Q: Two sequences to start from.
Target, SsrA-binding protein from a Microgenomates group bacterium: MKIINRRARHDYQLFENFEAGIALTGSEVKSVRTGRGDLAPSFVRIKDGEAWLVGANIPRYEAGSKDYDPIRTRKLLLHKNELVSLGTKMAQQNLTLVPISLYTKGRLVKARVALGKGKKQYEKRDAKRKKDIERDVEQALKGR
Binder, a 64-residue minibinder: DEDEDDEELDAREDAVHERFFRLYDDFRRGYRSSGLSNEEQDAGDRFLIDAFDEALEAALDALA

Modelled complex:
């Protein structure tokens, strides 16, 4: 079963992607296996040498603990060189990490994440492109 | 009474997940505190993630 972030390709221009592990409870794994979850409001933050999935909504599988927070921050499992490289690219290229999907792999859940750039701003510029064509010619295009 | 059995299985699965991610964190913290280079830490992370995926899956399969 696969939970797809339907807004990812709409909101972002996406580049390279990779698979990460994710620290979930058994209840959360069951929710993902039954197709329950929403990645649209979520993003990935790298902090203190760790990657964190922030704002993803994974509902509790059954009514149980009243202390459960379906939008709790969750650790993503990445190795050191991935964390360093992604952090550098995000800072240098003004990119964000976008969660693309959560999916089952055997008994486990994995996340697919991608580097992305805000497409809403890019699309607004394209919608105004006829107005700004003359200025694009004068300004020399820059790779972004 | 199958609802009660399902609740106990869910609790055991949660306990397995919690234990294994705590072990993952403990192992990772152990070798990160050893003064290893970034490349050595990366190699440890690669091995740990693969080994834990296999061990966690096996533990969950044993519950099924």
């Amino acid at each position: 079963m696969k939970i797809i972030n339907r807004r990812a390709r709409h909101d972002y221009q996406l580049f390279e992607n990779f698979e990460a592990g994710i620290a979930l409870t058994g209840s959360e794994v069951k929710s993902v296996r039954t197709g329950r979850g929403d990645l649209a409001p979520s993003f990935v933050r790298i902090k203190d040498g760790e990657a964190w999935l922030v704002g993803a909504n994974i509902p509790r599988y059954e009514a149980g603990s009243k202390d459960y927070d379906p939008i709790r921050t969750r650790k993503l499992l990445l190795h050191k060189n991935e964390l360093v490289s992604l952090g550098t690219k995000m800072a240098q290229q003004n990119l964000t990490l976008v969660p693309i999907s959560l999916y089952t792999k055997g008994r486990l859940v994995k996340a697919r994440v991608a580097l992305g750039k805000g497409k809403k701003q890019y699309e607004k510029r394209d919608a105004k492109r006829k107005k700004d064509i003359e200025r694009d010619v004068e300004q020399a295009l820059k790779g972004r | 009474d199958e609802d009660e059995d399902d609740e106990e299985l869910d609790a055991r699965e949660d306990a397995v997940h919690e234990r294994f991610f705590r072990l993952y964190d403990d192992f990772r913290r152990g070798y990160r505190s050893s003064g290893l280079s970034n490349e050595e830490q990366d190699a440890g992370d690669r091995f740990l993630i693969d080994a834990f995926d296999e061990a966690l899956e096996a533990a969950l399969d044993a519950l099924a």
Which surface of the target does the binder cover?

A: It covers a patch where strands, loops and two helical stretches meet. The middle is greasy, with the target's Ile22, Ala23, Leu77, Leu78 and Leu108. Around it sit positive residues, Lys30, Lys75, Lys80, Arg107 and Lys110, plus the acidic Glu50 and Glu62. The binder lays two helices across this patch: helix 1 runs along Lys30, Ala23 and Glu50, and helix 2 along Lys80, Leu77 and Arg107. All structures and binding effects discussed here come from a prediction model; none has been measured at the bench.

Q: The starting design is the first incumbent. Does Phe21His/Asp53Glu do anything to binding at all?

A: Yes, it is predicted to strengthen it, and the pair is carried forward. On helix 1, Phe21 packs against the target's Ile22, Ala23 and Leu77, while His21 keeps only Ala23. On helix 2, Glu53 preserves what Asp53 has: packing on Leu108 and a salt bridge with Lys110. The contacts don't explain the gain, and the two mutations aren't separated.

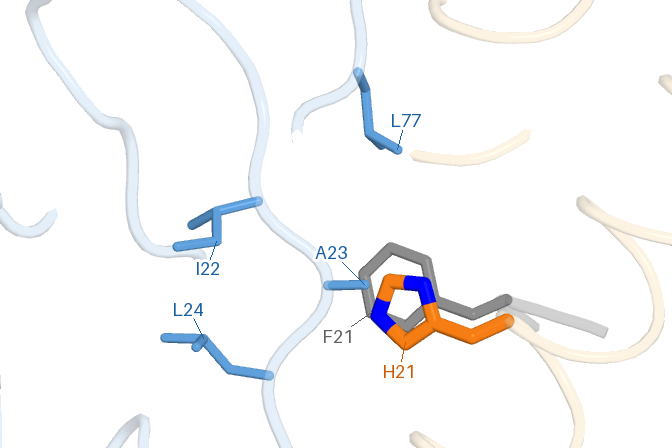
Phe21His near the target's Ile22, Ala23, Leu24 and Leu77, with the old side chain gray, the new one orange and target residues blue. Only one of the repeated predictions is pictured each time, with dashes for its possible hydrogen bonds; the text goes by what most predictions agree on, which may be fewer bonds.

Q: Is Asp6Glu/Asp10Val likely to be harmful to binding?

A: No, it is likely beneficial, and this candidate becomes the incumbent. Both positions are near the start of helix 1. Asp6 has no lasting contact, whereas Glu6 hydrogen-bonds to the target's Tyr61 and packs on Ala63. Asp10 pairs with Lys30 but lies close to the like-charged Glu62; Val10 gives up that salt bridge and packs on Lys30, Tyr61 and Ala63. Losing the repulsion from Glu62 may be part of the benefit.

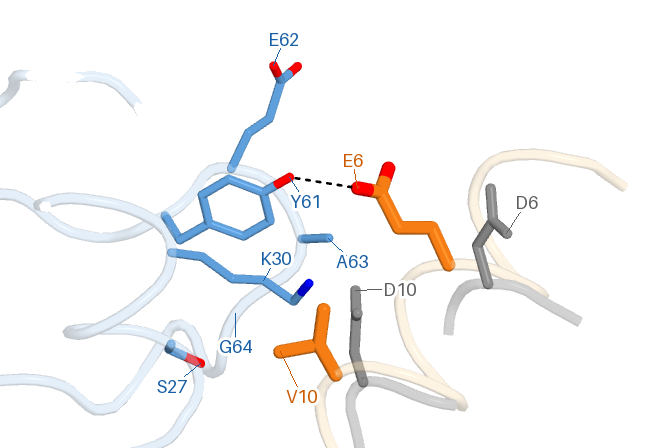
Asp6Glu and Asp10Val beside the target's Ser27, Lys30, Tyr61, Glu62, Ala63 and Gly64.

Q: Would Asp25Gln/Leu56Trp hurt how this binder sticks to the target?

A: Yes, it's predicted to hurt badly, so the incumbent stays. In helix 1, Asp25 forms a salt bridge with the target's Lys75; in helix 2, Leu56 packs on Leu108. The model doesn't settle on a placement for the mutated binder, so there are no new contacts to read. One plausible factor is that neutral Gln25 cannot offer Lys75 a negative charge.

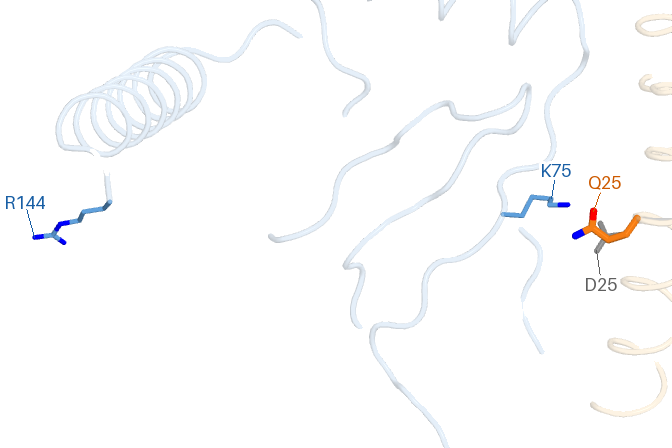
Asp25Gln, with the target's Lys75 and Arg144 drawn.

Q: Does Glu57Tyr/Ala64Val do anything to binding at all?

A: Yes, it is predicted to weaken it, and the incumbent is unchanged. Glu57, late in helix 2, hydrogen-bonds to the backbone of the target's Arg107 and packs on Leu108. Tyr57 keeps both contacts and also packs on Arg107. Residue 64, at the tail, has little contact either way. However, the neighbouring Phe52, Leu56 and Leu60 lose their packing on Leu77, Leu108 and Arg107. Perhaps the bulkier Tyr57 displaces them.

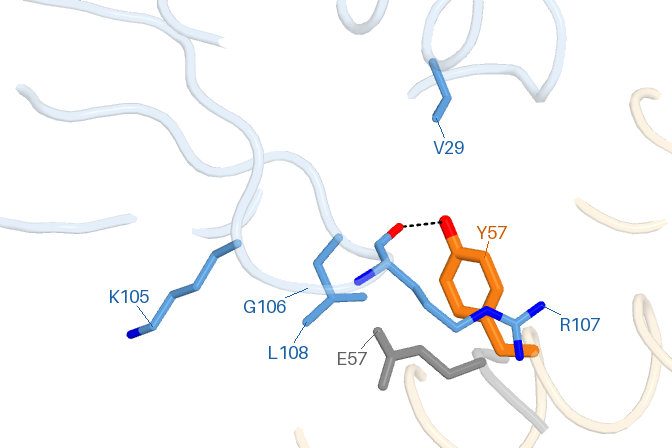
Glu57Tyr near the target's Val29, Lys105, Gly106, Arg107 and Leu108.

Q: Is Asp42Asn/Glu53Asp likely to be harmful to binding?

A: Yes, likely very harmful, and the incumbent holds. Asp42, early in helix 2, hydrogen-bonds to the backbone of the target's Lys80 and Asn81 and to the Asn81 side chain. Asn42 keeps only the backbone bond at Asn81, along with packing there. Asp53 retains the Leu108 packing and the Lys110 salt bridge. The loss of negative charge at position 42, next to Lys80, may matter, but the mutations are not tested apart.

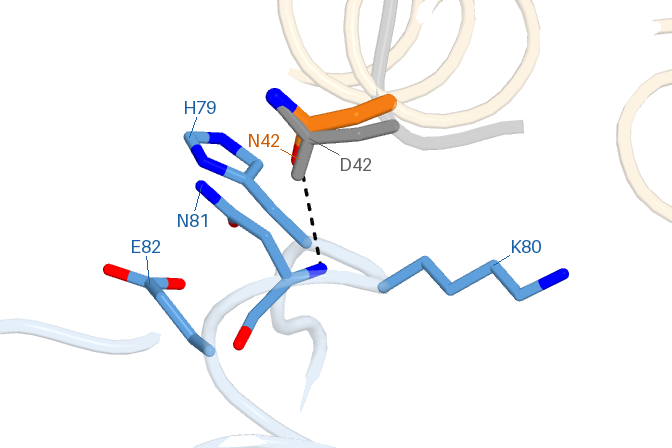
Asp42Asn facing the target's His79, Lys80, Asn81 and Glu82.

Q: Would Ile49Ser/Leu56Lys hurt how this binder sticks to the target?

A: Yes, a large loss is predicted, and the candidate is dropped. Both residues are on helix 2. Ile49 packs on the target's Leu77 and Leu78, while Ser49 makes only a marginal contact with His79. Lys56 still packs on Leu108, as Leu56 does. A small polar side chain is probably a poor substitute for isoleucine beside two leucines.

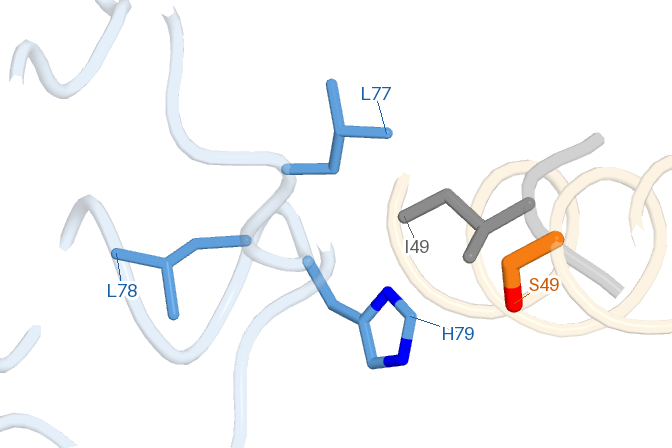
Ile49Ser close to the target's Leu77, Leu78 and His79.

Q: Does Val10Glu/His17Ser/Asn38Trp do anything to binding at all?

A: Yes, it is predicted to weaken it greatly, so nothing is carried forward. Val10 trades its packing on the target's Lys30, Tyr61 and Ala63 for a place beside Glu62. His17, farther along helix 1, hydrogen-bonds to the backbone of Leu24 and packs on Thr25 and Gly26; Ser17 hardly reaches Leu24. Trp38, at the start of helix 2, still packs on Lys80, as Asn38 does. Repulsion between Glu10 and Glu62 is a likely contributor.

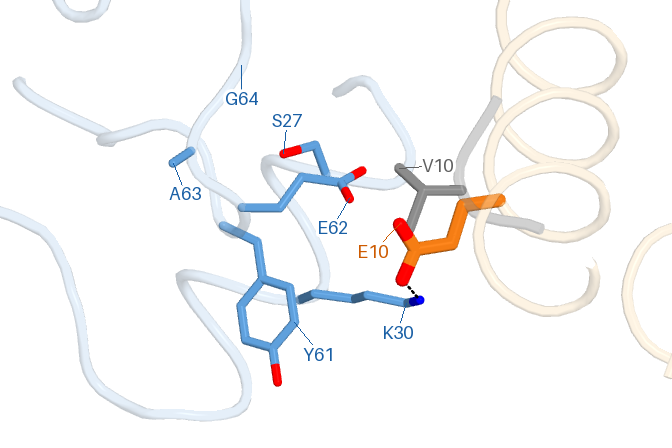
Val10Glu near the target's Ser27, Lys30, Tyr61, Glu62, Ala63 and Gly64.

Q: Is Glu6Phe/Arg28Leu/Asp45Glu/Glu57Tyr likely to be harmful to binding?

A: Yes, likely very harmful, and the incumbent remains. Four established contacts are altered at once: Glu6 with the target's Tyr61 and Ala63, Arg28 with Glu50 and the Leu78 backbone, Asp45 with His79 and the Lys80 backbone, and Glu57 with the Arg107 backbone and Leu108. The predicted placement is too uncertain to show what replaces them. Leu28 cannot form a salt bridge with Glu50, which may be one cost among several.

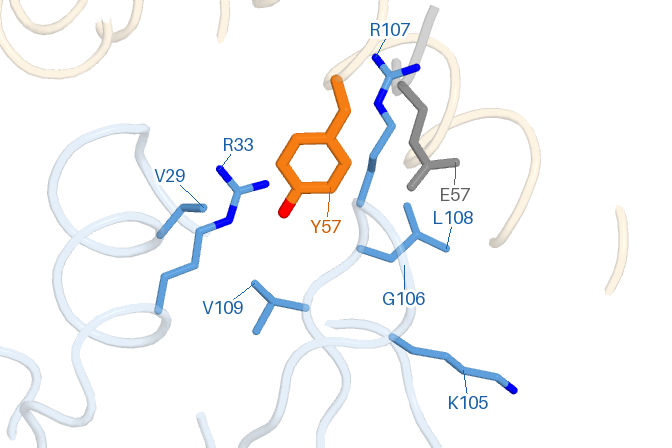
Glu57Tyr with the target's Val29, Arg33, Lys105, Gly106, Arg107, Leu108 and Val109.

Q: Would His17Arg/Asn38Asp/Ile49Gln hurt how this binder sticks to the target?

A: Yes, it's predicted to hurt, and the incumbent stays in place. Arg17 leaves the backbone of the target's Leu24 for that of Arg107, and packs on Thr25 and Val29. Asp38 packs on Lys80 just as Asn38 does. Gln49 hydrogen-bonds to His79 but gives up Ile49's packing on Leu77 and Leu78. Elsewhere, the binder's Glu13 loses its salt bridge with Lys30. Swapping greasy Ile49 for a polar side chain plausibly costs something here.

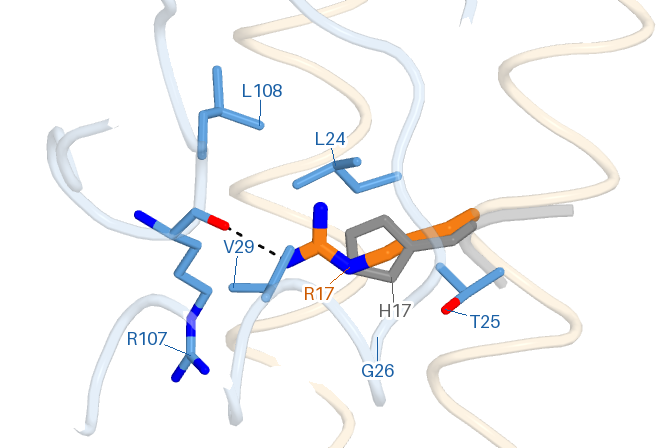
His17Arg by the target's Leu24, Thr25, Gly26, Val29, Arg107 and Leu108.

Q: Does Asp26Arg/Ser34Arg/Glu39Asp/Phe52Leu do anything to binding at all?

A: Yes, it is predicted to strengthen it, and all four mutations join the incumbent. Residues 26 and 34, on helix 1, have no steady contact with the target before or after. On helix 2, Asp39 gains a hydrogen bond to the target's Asn81 that Glu39 lacks, but Asp42 loses its own bond to that side chain. Leu52 only grazes Leu77, where Phe52 packs. These exchanges don't clearly explain the gain, and no single mutation can claim it.

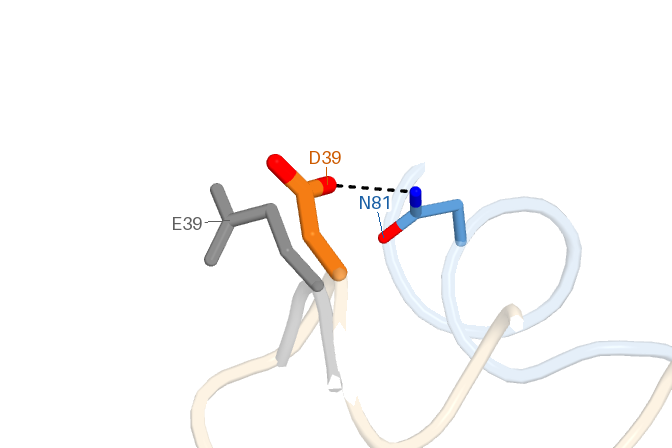
Glu39Asp and the target's Asn81.

Q: Is Leu23Glu/Gly44Leu likely to be harmful to binding?

A: No, likely neutral, and the incumbent is kept. Position 23 on helix 1 and position 44 on helix 2 both lie away from the target, and neither old nor new side chain makes steady contact. That distance probably accounts for the small effect.

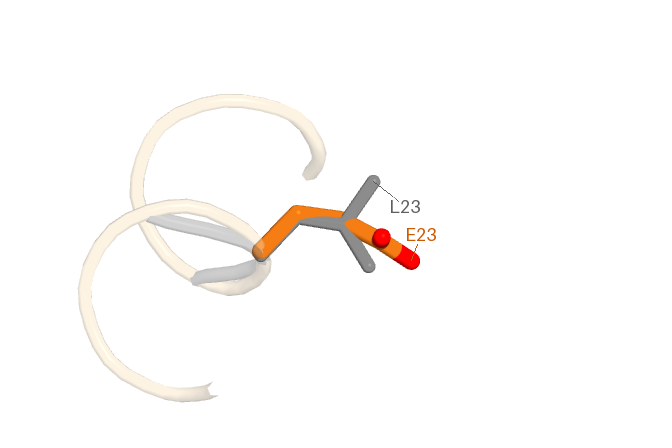
Leu23Glu, with no target residue close enough to draw.

Q: Would Val10Asp/His21Trp/Asn38Gly/Glu53Tyr hurt how this binder sticks to the target?

A: Yes, it's predicted to hurt, so the incumbent survives. Asp10 regains the salt bridge with the target's Lys30, but packing on Tyr61 and Ala63 goes, and Glu6 and Glu7 lose their contacts there too. Trp21 adds Leu77 and the Leu24 backbone to Ala23. Gly38 hardly meets Lys80. Tyr53 packs widely, on Gly21, Leu77, Leu108 and Lys110, and hydrogen-bonds to the backbone of Ile22 and Val109, but cannot form Glu53's salt bridge with Lys110. The lost charge pair may count against it.

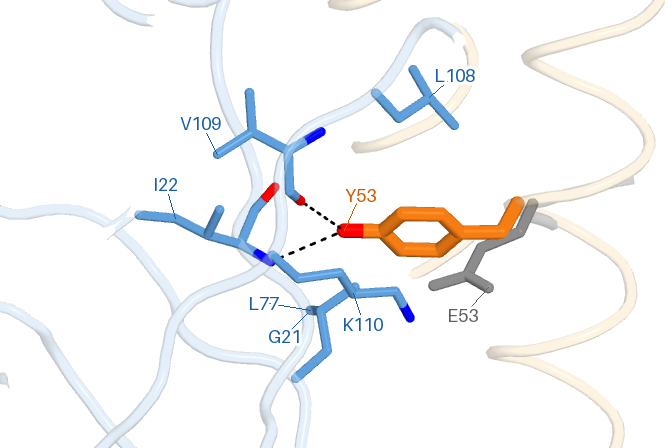
Glu53Tyr among the target's Gly21, Ile22, Leu77, Leu108, Val109 and Lys110.

Q: Does Arg32Ala/Asn38Asp do anything to binding at all?

A: Yes, it is predicted to weaken it, and the incumbent stands. Arg32, near the end of helix 1, forms a salt bridge with the target's Glu50 and hydrogen-bonds to the backbone of Asp48 and Gly49, though it also sits close to like-charged Lys80. Ala32 is left without a steady contact. Asp38 packs on Lys80 as before. Ala32 is probably too short to replace what Arg32 does.

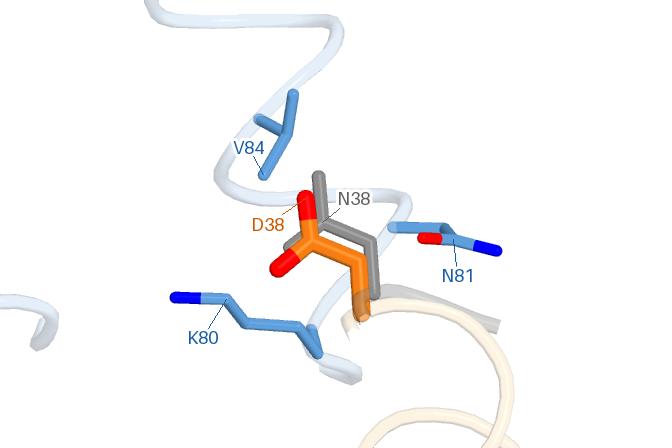
Asn38Asp near the target's Lys80, Asn81 and Val84.

Q: Is His21Phe/Ile49Pro likely to be harmful to binding?

A: Yes, likely very harmful, and the incumbent is retained. Phe21 packs on the target's Leu77 as well as Ala23. Pro49 shifts from Leu77 to His79, while Asn38 and Gln41 lose Lys80 and Asp39 loses Asn81. Proline tends to disrupt helices, so Pro49 may well disturb helix 2, though Phe21 could share the blame.

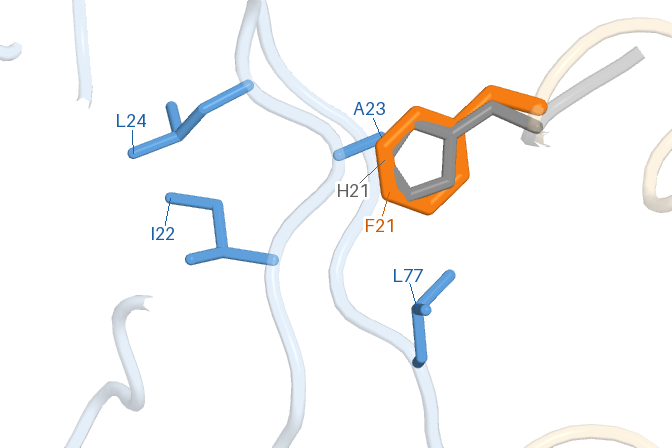
His21Phe beside the target's Ile22, Ala23, Leu24 and Leu77.

Q: Would Val10Asp/Asn38Gly/Glu53Tyr hurt how this binder sticks to the target?

A: Yes, it's predicted to hurt a great deal, and the incumbent is untouched. This is the earlier four-mutation candidate with His21 left in place, and it fares worse than that one, so Trp21 seems to soften the damage in this setting. No reliable placement emerges, leaving the contacts unreadable. At stake are Val10's packing on the target's Lys30, Tyr61 and Ala63, Asn38's on Lys80, and Glu53's salt bridge with Lys110.

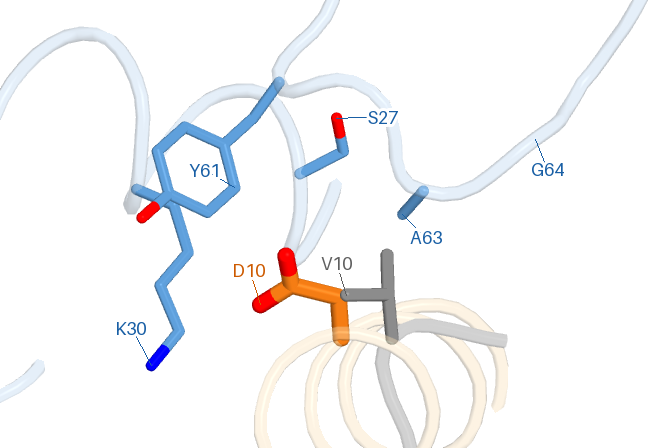
Val10Asp near the target's Ser27, Lys30, Tyr61, Ala63 and Gly64.

Q: Does Ala11Arg/Arg32Tyr/Gly44Leu do anything to binding at all?

A: Yes, it is predicted to strengthen it, and the candidate becomes the incumbent. Residues 11 and 44 have no steady target contact before or after. Arg32 gives up its salt bridge with the target's Glu50 and its bonds to the Asp48 and Gly49 backbone; Tyr32 packs on Lys80 instead. An aromatic ring may suit Lys80 better than a second positive charge, but Ala11Arg is not ruled out as a contributor.

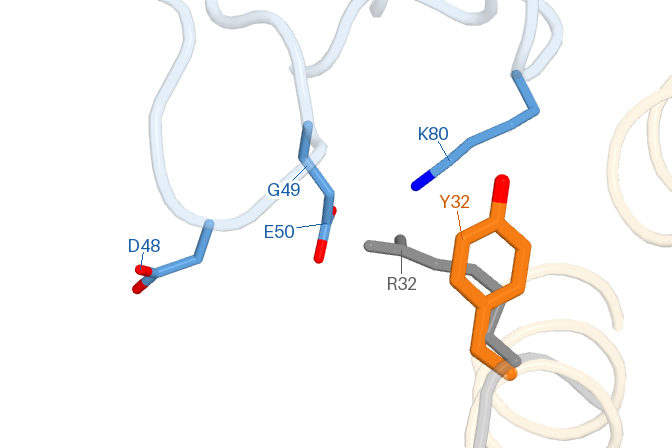
Arg32Tyr near the target's Asp48, Gly49, Glu50 and Lys80.

Q: Which design is the overall best, and how does it compare with the start?

A: It is this latest incumbent, predicted to bind far better than the starting design, with a confidently modelled interface.
Best design: DEDEDEEELVRREDAVHERFHRLYDRFRRGYYSRGLSNDEQDALDRFLIDALEEALEAALDALA

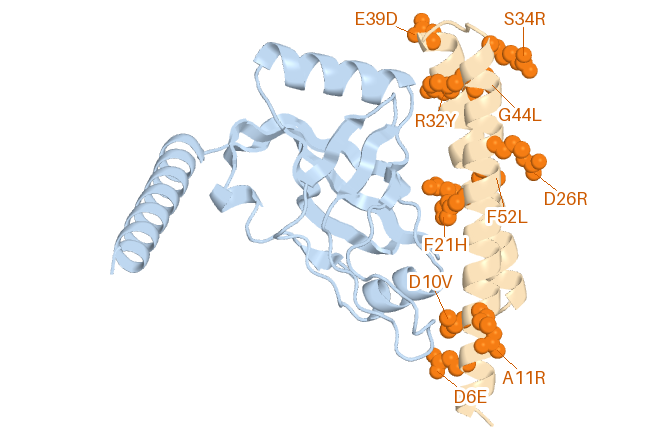
The whole final complex, with the target pale blue, the binder pale orange and the side chains that differ from the start shown as orange spheres.

Q: What does this target want from a binder?

A: The predictions favor a greasy helix 2 core, with Ile49 on the target's Leu77 and Leu56 on Leu108. Ser, Gln and Pro at 49, and Trp and Lys at 56, appear only in losing candidates. Around that core, acids suit the positive rim: Glu13 with Lys30, Asp25 with Lys75, Glu53 with Lys110 and Asp61 with Arg107. Asp42 and Asp45 serve the stretch from His79 to Asn81, and Glu57 outdoes Tyr in both candidates that try it.

On helix 1, position 10 favors uncharged Val near Glu62 over Asp or Glu. His17 looks better kept than changed to Ser or Arg. His21 is favored over Phe, though the contacts don't say why, and Trp there remains unresolved. At 32, Tyr against Lys80 looks best and Ala poor. Positions facing away, such as 23 and 44, tolerate change. Most of these mutations are tested in groups, so each lesson is a lean rather than a rule. What to avoid is polar or helix-breaking residues in the core, acids beside Glu62, and the loss of negative charges that face lysines.